Mutations in a nanobody designed against a Xylella DUF596 protein

The target was a DUF596 domain-containing protein from Xylella, with the sequence: MLTQEQIDIICEGPDYFLESIWFRIGQLYGLSPGQIDHDSFEERKNDLFFLLGKLLDEGQIKIGNHKGNFISGPTAALVEMFRNSFPDSDEKAQAIWFITECPGGIVWVLKGQGEKGQDVYKWWLFKDEK

The starting nanobody, numbered sequentially rather than by an antibody scheme, was: QVQLVETGGGLVQPGGSLRLSCAASGFTFSTLLSGWARQVPGKGLEWVSRIWNDGDIYYQDSVKGRFTISRDNAKSTVYLQMNSLKPEDTAVYYCAKLYRDDGPPTALWGQGTQVTVSS

Predicted complex (target, then binder):
């Protein structure tokens, strides 16, 4: 189970990609980028989706699609959308799923950080491989 | 077994420049994306820059205007030119490639090269 200190480390970073969260969770398990560890795969997956749910409930992220529109819904439904698409093995979960299969991405809500005190939305930029 | 090999890391003073190279040994697979991620001490892994097969490029905000990604497809090599280096750029830099052969897309990661920016 992720501690708040671990969550802060995972979520602190200048890039806004969902796969970076996945890799930072891996770092908590002692993994290098690209390292496969079948024994921790399910725990790391559960950590990812717990964190997504928490961040959604706290309003720190929203879900967006590839066309720049928000995807609305209850937190549980949004998390299940990603969970149902997530690969069944560590080998498939590297950058592949996040780039080619993921149904959308996370949009970070930077509360009050605009020049005029407005919220700032940080979108990822990725492409579907077809 | 295919490997990515990073070169060009090292020690440099603030304001200096380095050029990282990442070459794939012994294969000619189609590359969908090449990129550079880094592990800053005490922080999580973060993407620095990525270049897609169609030429689209991502830079993280902290490096825009200072870092330039480029590629030489004939050599299966991707480069990161790092100018105006700052101490906060100190990290292990990893090369990554996403490519496709006869099966599903595959991700490859290099072993990392240390970049240290210090007086």
């Amino acid at each position: 189970m992720l501690t708040q200190e671990q969550i802060d480390i995972i979520c602190e970073g200048p890039d806004y990609f969902l796969e970076s969260i996945w890799f930072r969770i891996g770092q908590l398990y002692g993994l290098s980028p690209g390292q496969i560890d079948h024994d921790s795969f399910e725990e790391r997956k559960n950590d990812l989706f717990f964190l997504l749910g928490k961040l959604l409930d706290e309003g720190q992220i929203k879900i967006g699609n590839h066309k720049g529109n928000f995807i609305s819904g209850p937190t549980a439904a949004l998390v299940e959308m990603f969970r149902n698409s997530f690969p069944d093995s560590d080998e498939k979960a590297q950058a592949i799923w996040f780039i080619t299969e993921c149904p959308g991405g996370i949009v970070w809500v930077l509360k009050g950080q605009g020049e005029k005190g407005q919220d700032v939305y940080k979108w990822w930029l990725f492409k579907d491989e077809k | 077994q295919v490997q990515l090999v990073e070169t060009g890391g090292g020690l440099v003073q603030p304001g200096g420049s380095l050029r990282l190279s990442c070459a794939a040994s012994g294969f000619t697979f189609s590359t969908l994306l090449s990129g550079w991620a880094r592990q800053v001490p005490g922080k999580g892994l973060e993407w620095v820059s990525r270049i897609w097969n169609d030429g689209d490029i991502y830079y993280q905000d902290s490096v825009k205007g200072r870092f330039t990604i480029s590629r030489d497809n004939a050599k299966s090599t991707v480069y990161l030119q790092m100018n105006s280096l700052k101490p906060e750029d100190t990290a292990v830099y990893y090369c990554a490639k996403l490519y496709r052969d006869d099966g599903p897309p595959t991700a490859l990661w290099g072993q990392g090269t240390q970049v240290t920016v210090s007086s």

All structures and effects on binding described here came from computation, not measurement.

The first candidate carried Pro105Ala/Thr106Gly in CDR3, where Pro105 had rested against target Ile96 and Thr106 had grazed it. By the model's reckoning, this variant bound more strongly than the starting design, and it became the incumbent. Ala105 only brushed target Glu91 and Gly106 had no lasting partner, so the contacts did not explain the gain.

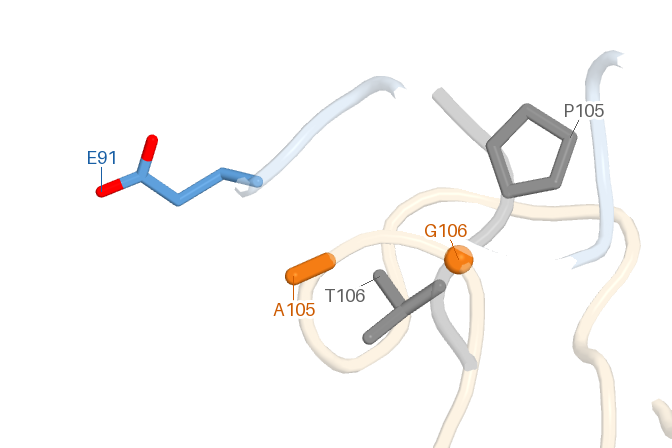
Pro105Ala/Thr106Gly near target Glu91, with the old binder laid onto the new pose (old side chains gray, new ones orange, target residues blue). Throughout, dashed lines are the polar contacts of just the one model drawn; the description keeps to bonds found in a majority of the models.

Leu32Ala/Tyr58Leu shortened a CDR1 leucine that lay against target Glu129 and replaced a CDR2 tyrosine that lay against target Phe17. The pair was predicted to disfavor complex formation strongly and was discarded. No reliable binding pose emerged. Losing the contact between two aromatic rings was a plausible cause, although the mutations were not tested apart.

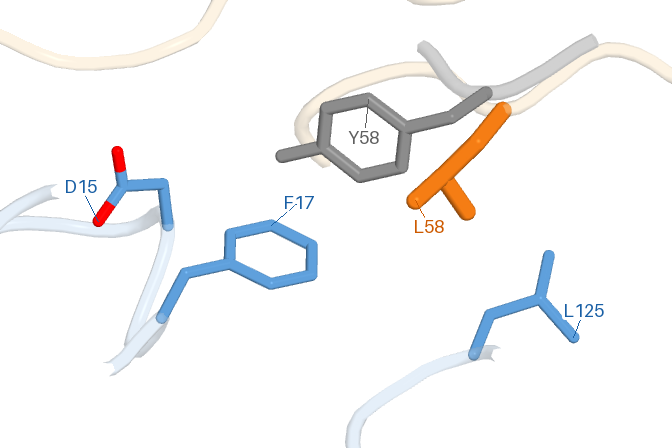
Tyr58Leu with target Asp15, Phe17 and Leu125.

In Leu98Pro/Ala105Ile, both mutations fell in CDR3. Leu98 had packed against target Ala95, Ile96 and Ile99, while Ala105 just reached target Glu91. The computed outcome, relative to the incumbent, was a large loss. Both new residues met target Ile96, but Pro98 gave up the leucine's other partners, and binder Leu33 replaced Trp52 on target Ile99. Proline probably covered this helix less well and may have distorted the base of the loop.

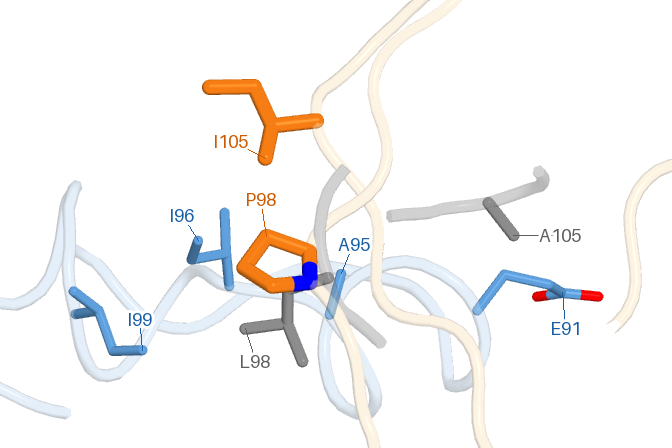
Leu98Pro/Ala105Ile with target Glu91, Ala95, Ile96 and Ile99.

Phe29Ser/Trp52Arg/Leu98Lys altered all three CDRs. Phe29 had no regular partner, Trp52 contacted target Ile99, Lys127 and Glu129, and Leu98 lay on target Ala95, Ile96 and Ile99. Predicted binding improved, and all three mutations were carried forward. Lys98 formed a salt bridge with target Glu19 and hydrogen bonds to the target backbone at Gln94 and Ala95, while still packing against Ile99. Neither Ser29 nor Arg52 made a persistent contact. Binder Leu33 and Trp47 gained packing on target Ile99 and Phe23, respectively, and binder Asp61 paired with target Lys122, although binder Asp54 and Asp56 lost their salt bridges to target Lys127. Lysine seemed suited to the site because its hydrocarbon stem can pack while its amine reaches polar partners, but its contribution was not isolated.

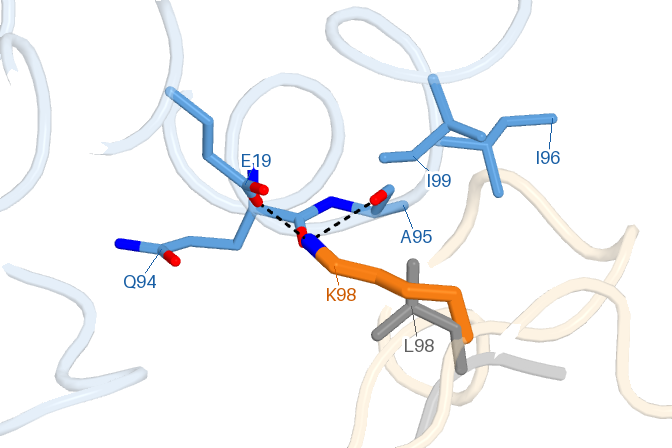
Leu98Lys with target Glu19, Gln94, Ala95, Ile96 and Ile99.

Ile57Glu/Gly106Ser changed two lightly engaged residues, Ile57 of CDR2 beside target Phe126 and Asp128, and Gly106 beside target Ala95. Once these mutations were made, the modelled interaction was undermined. Glu57 still grazed target Phe126, as Ser106 did Ala95, but a salt bridge between binder Lys64 and target Asp128 disappeared. The added carboxylate may have repelled that aspartate.

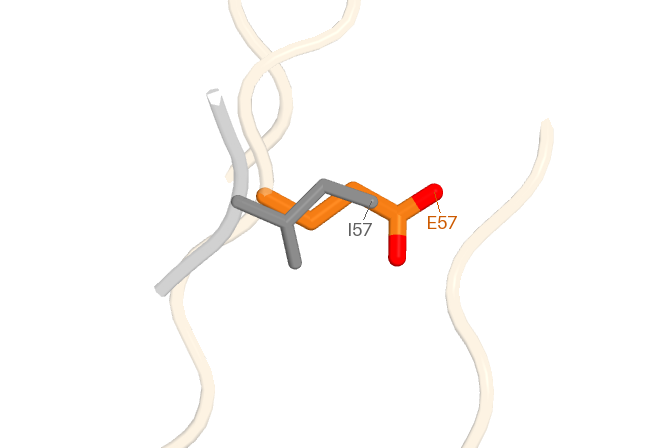
Ile57Glu, with no target residue close enough to be drawn.

Asp56Glu/Asp102Glu lengthened two acidic side chains, one in CDR2 that skimmed target Phe126 and one in CDR3 that skimmed target Ile96. The model judged this candidate a far weaker binder than the incumbent. Neither glutamate held a contact, the pose shifted, and the salt bridges from binder Asp61 and Lys64 to target Lys122 and Asp128 were lost. Conserving charge was apparently not enough, though the faint original contacts hardly accounted for so large an effect.

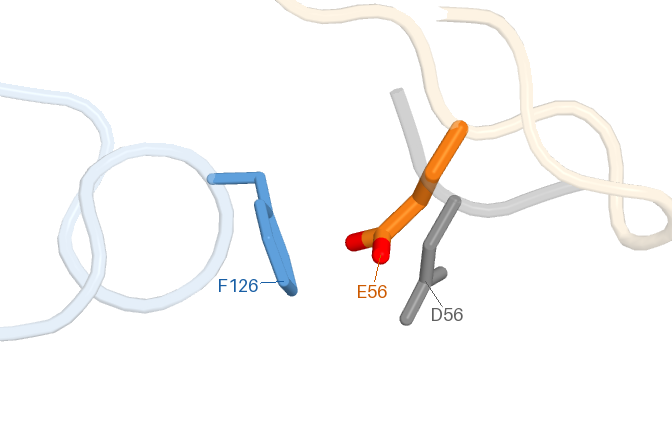
Asp56Glu with target Phe126.

The next candidate was Tyr58Asn/Lys98Leu/Gly106Ile. Tyr58 had lain against target Phe17 and Phe126, Lys98 had linked target Glu19 to the backbone of Gln94 and Ala95, and Gly106 had grazed that alanine. The combination was expected to disfavor complex formation severely. Asn58 kept both phenylalanine contacts, but with a smaller, polar side chain. Leu98 packed against target Ile96 and Ile99 without the lysine's polar bonds, and Ile106 found no partner. Binder Ala105 and Ala107 settled onto the same target helix as binder Leu32 and Leu33 left it. Loss of the ring and of the amine could both have contributed.

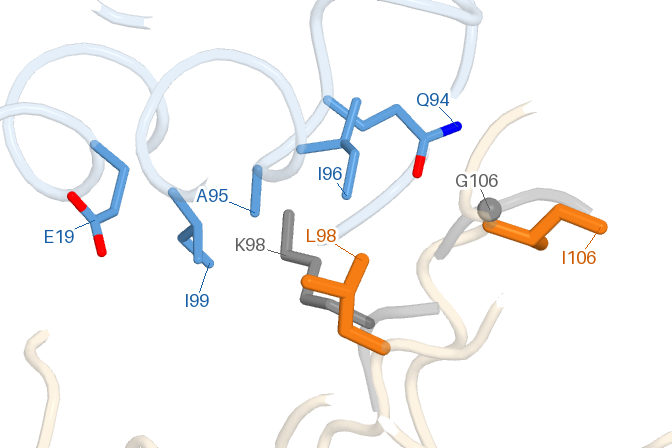
Lys98Leu/Gly106Ile with target Glu19, Gln94, Ala95, Ile96 and Ile99.

Lys98Leu/Pro104Asp/Gly106Thr again replaced the lysine paired with target Glu19 and the glycine near target Ala95, along with a CDR3 proline that had no stable contact. Against the incumbent, the predicted outcome was a loss. Leu98 again lay on target Ile96 and Ile99, while Asp104 and Thr106 stayed unengaged. Binder Ala105 gained target Ile96, but binder Leu32, Leu33 and Trp47 lost their packing on target Ile96, Ile99 and Phe23, respectively. Both reversions suggested that hydrophobic contact alone at position 98 was worth less than the lysine's mixed interactions.

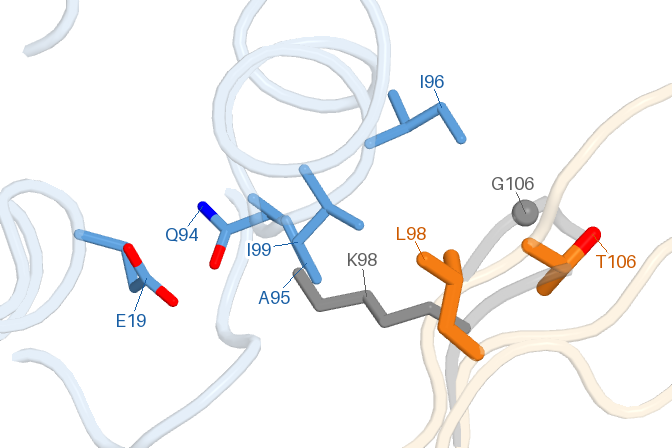
Lys98Leu/Gly106Thr with target Glu19, Gln94, Ala95, Ile96 and Ile99.

Arg50Trp/Ile57Glu lay within CDR2. Arg50 had packed against target Phe17 and formed a salt bridge with Glu19, while Ile57 lightly touched target Phe126 and Asp128. Computed binding deteriorated sharply, and the nanobody could not be placed with confidence. Ile57Glu had earlier accompanied a milder loss, which cast suspicion on the tryptophan, a rigid, bulky residue with no charge to offer target Glu19.

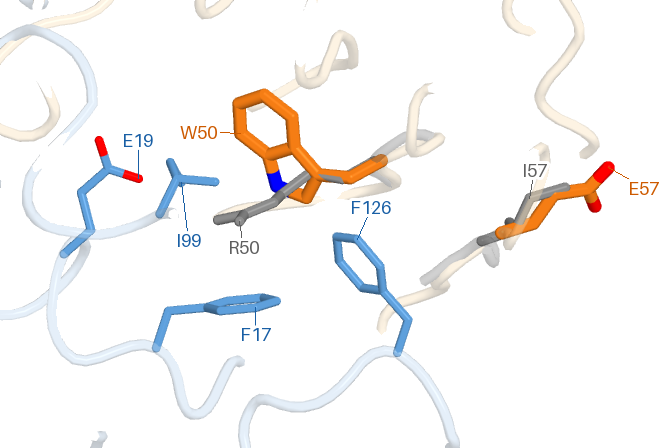
Arg50Trp/Ile57Glu laid onto the incumbent's pose, with target Phe17, Glu19, Ile99 and Phe126.

Arg50Lys/Arg100Asp exchanged the arginine on target Phe17 and Glu19 for another base and reversed the charge of a CDR3 residue without a regular partner. With these mutations in place, the predicted interaction was greatly weakened. Lys50 lay against target Phe17 and Phe126 but made no salt bridge, and Asp100 remained unengaged. Binder Trp47 lost target Phe17, and binder Lys98 lost its hydrogen bonds to the target backbone. The shorter lysine may have unsettled its neighbors, or the new acid may have disturbed CDR3.

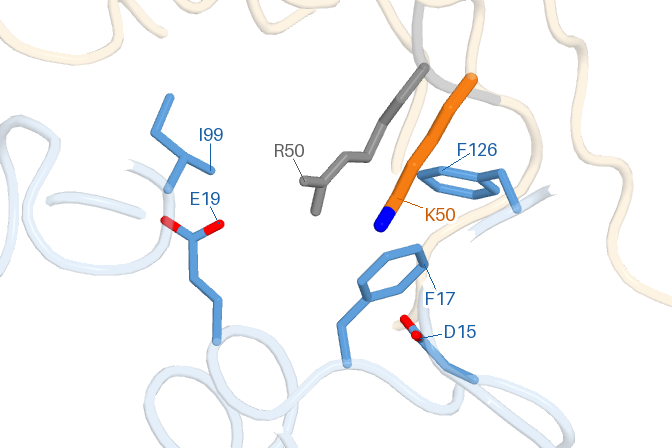
Arg50Lys with target Asp15, Phe17, Glu19, Ile99 and Phe126.

Tyr58Ala/Gly106Phe removed the ring that met target Phe17 and Phe126 and added one where glycine had brushed target Ala95. By the model's estimate, this variant bound far more weakly than the incumbent. It had no dependable pose from which to read contacts. A methyl group presumably could not cover the two target phenylalanines, although crowding at binder position 106 remained possible.

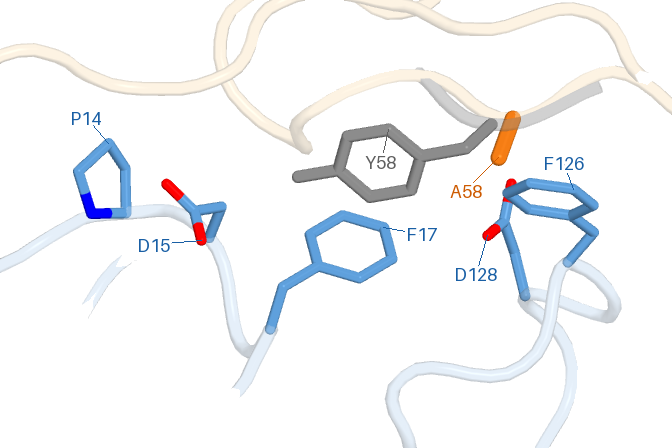
Tyr58Ala laid onto the incumbent's pose, with target Pro14, Asp15, Phe17, Phe126 and Asp128.

Asp101Ser/Pro104Leu altered CDR3, where Asp101 had just reached target Ala95 and Ile96 and Pro104 had no lasting contact. The pair was predicted to favor complex formation, and this candidate became the incumbent. Neither new residue engaged the target consistently, but binder Asp56 regained its salt bridge with target Lys127, and binder Ala105 packed against target Ile96. The benefit was probably indirect, perhaps because a loop with one less charge and one less proline settled more easily beside the hydrophobic helix face.

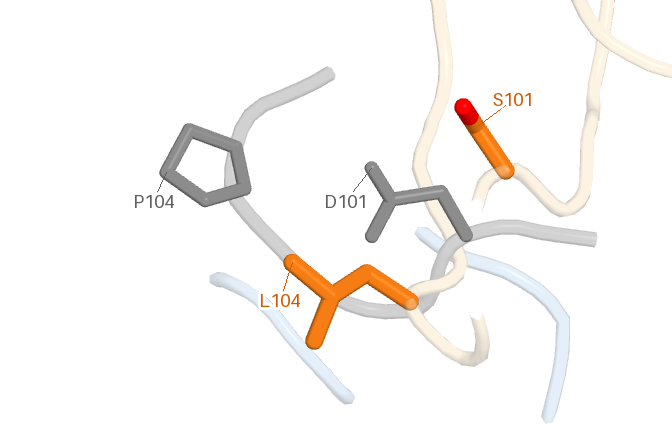
Asp101Ser/Pro104Leu, with the old binder laid onto the new pose and no target residue near enough to be drawn.

In Tyr58Lys/Arg100Tyr, the outgoing tyrosine had rested on target Phe17 and Phe126, and the outgoing arginine had skimmed target Ile96 and Thr100. The modelled outcome was a heavy loss relative to the new incumbent, and the pose was left uncertain. A flexible, charged side chain was probably a poor match for the phenylalanines, in keeping with the earlier replacements of binder Tyr58.

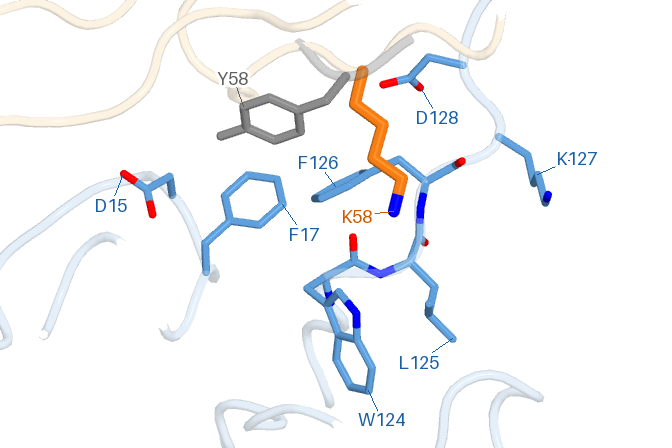
Tyr58Lys laid onto the incumbent's pose, with target residues including Phe17, Trp124 and Phe126.

Leu33Lys/Tyr99Val/Gly106Arg replaced the CDR1 leucine lying on target Ile99 and two CDR3 residues in slight contact with target Ile96 and Ala95, respectively. Predicted binding deteriorated steeply, and no trustworthy arrangement of the complex was found. Placing a charge against target Ile99 might have been costly, since burial strips an amine of its water, but the other mutations could not be excluded.

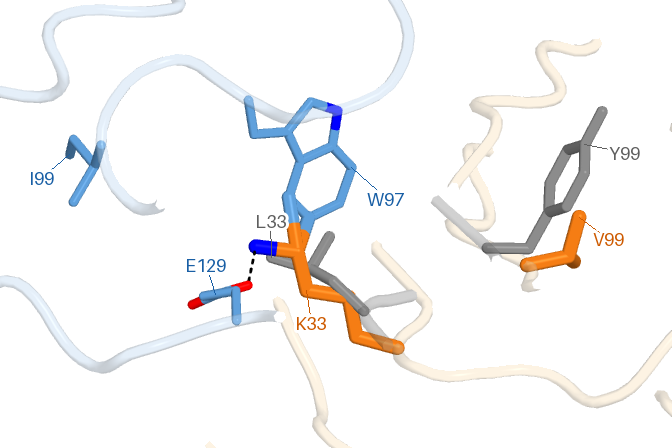
Leu33Lys/Tyr99Val with target Trp97, Ile99 and Glu129.

Arg50Met/Arg52Trp/Tyr99Ile followed. Arg50 had engaged target Phe17 and Glu19, whereas Arg52 and Tyr99 only grazed target Ile99 and Ile96, respectively. Once the three were replaced, the computed interaction was weakened. Met50 kept the packing on target Phe17 without the salt bridge, binder Ile99 made no regular contact, and binder Tyr58 lost target Phe126. However, Trp52 spread over target Ile99, Leu125 and Lys127, and binder Asp54 again paired with that lysine. These additions may have made the loss milder than with the other substitutions at position 50.

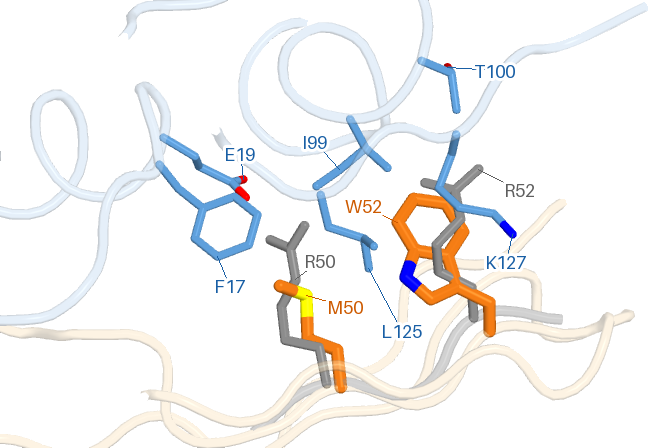
Arg50Met/Arg52Trp with target Phe17, Glu19, Ile99, Thr100, Leu125 and Lys127.

Tyr99Leu/Gly106Met changed the CDR3 residues that brushed target Ile96 and Ala95. The model rated this variant about as good a binder as the incumbent, which was retained. Leu99 had no persistent partner, and Met106 touched target Ala95 only lightly. Both positions appeared peripheral, so added size at 106 was unlikely by itself to explain the earlier losses.

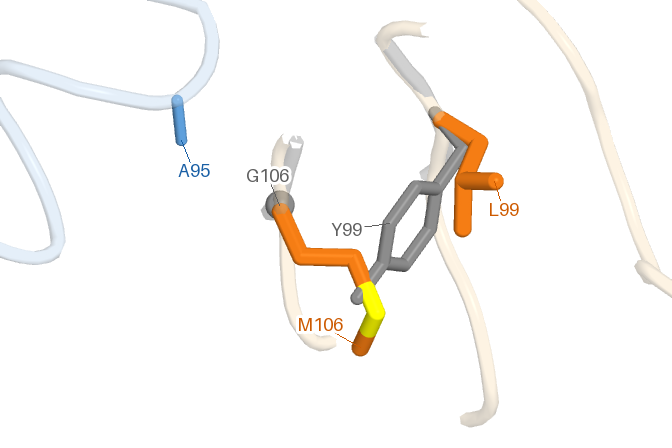
Tyr99Leu/Gly106Met with target Ala95.

Arg52Lys/Lys98Arg swapped two basic residues. Arg52 had skimmed target Ile99, while Lys98 had packed against it and bonded to target Glu19, Gln94 and Ala95. The swap was predicted to leave complex formation essentially unaffected and was not adopted. Lys52 lay against target Phe126. Arg98 kept the salt bridge to target Glu19 and the hydrogen bond to the Gln94 backbone, and packed against target Ala95 and Ile99. Either long, positive side chain therefore seemed able to serve at position 98.

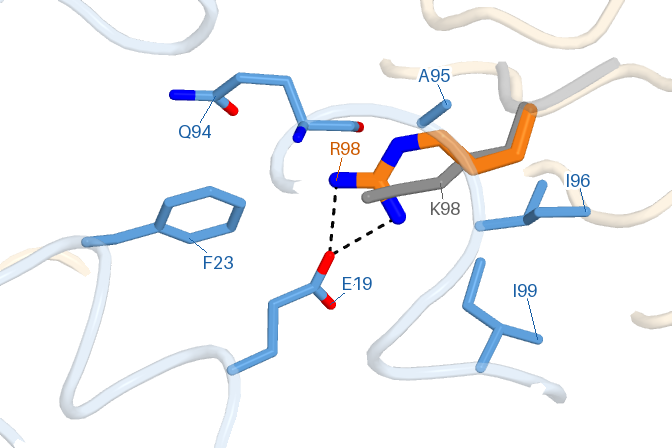
Lys98Arg with target Glu19, Phe23, Gln94, Ala95, Ile96 and Ile99.

The best design overall carried Phe29Ser/Trp52Arg/Leu98Lys/Asp101Ser/Pro104Leu/Pro105Ala/Thr106Gly. It was predicted to bind far better than the starting nanobody, through a confidently modelled interface, and its sequence was: QVQLVETGGGLVQPGGSLRLSCAASGFTSSTLLSGWARQVPGKGLEWVSRIRNDGDIYYQDSVKGRFTISRDNAKSTVYLQMNSLKPEDTAVYYCAKKYRSDGLAGALWGQGTQVTVSS

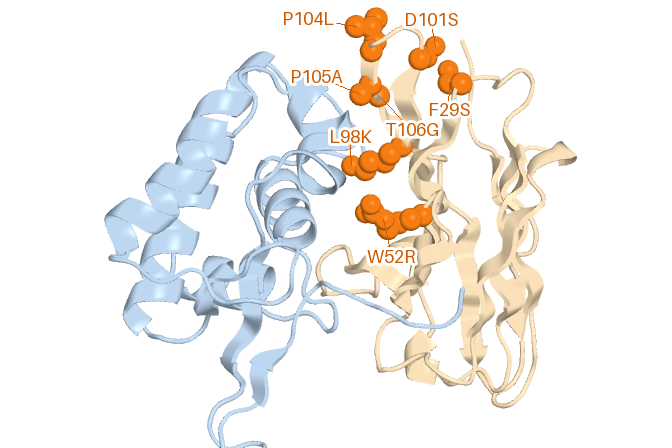
The final complex, with the target pale blue, the binder pale orange and the side chains that differ from the start as orange spheres.

The predictions favored a binder that met target Glu19 with positive charge while covering the hydrophobic residues around it. In the nanobody, this meant arginine at 50 against target Phe17 and Glu19, lysine or arginine at 98 between target Glu19 and the helix bearing Gln94 to Ile99, and tyrosine at 58 against target Phe17 and Phe126. Binder Leu32, Leu33 and Ala105 supplied nonpolar cover for target Ile96 and Ile99, while binder Asp56, Asp61 and Lys64 complemented target Lys127, Lys122 and Asp128. Framework residues Gln39, Leu45, Trp47, Tyr94 and Trp109 engaged the target around Phe17, Phe23, Gln27 and Pro33, but were never varied.

The predictions disfavored candidates that removed the ring at binder position 58, replaced Arg50, put leucine or proline at 98, or introduced lysine at 33 or glutamate at 57. Even lengthening Asp56 and Asp102 together was costly. There appeared to be more latitude at 52, 99 and 106, and replacing the CDR3 prolines at 104 and 105 could accompany predicted gains. Because every candidate combined mutations, these preferences for individual positions remained inferences.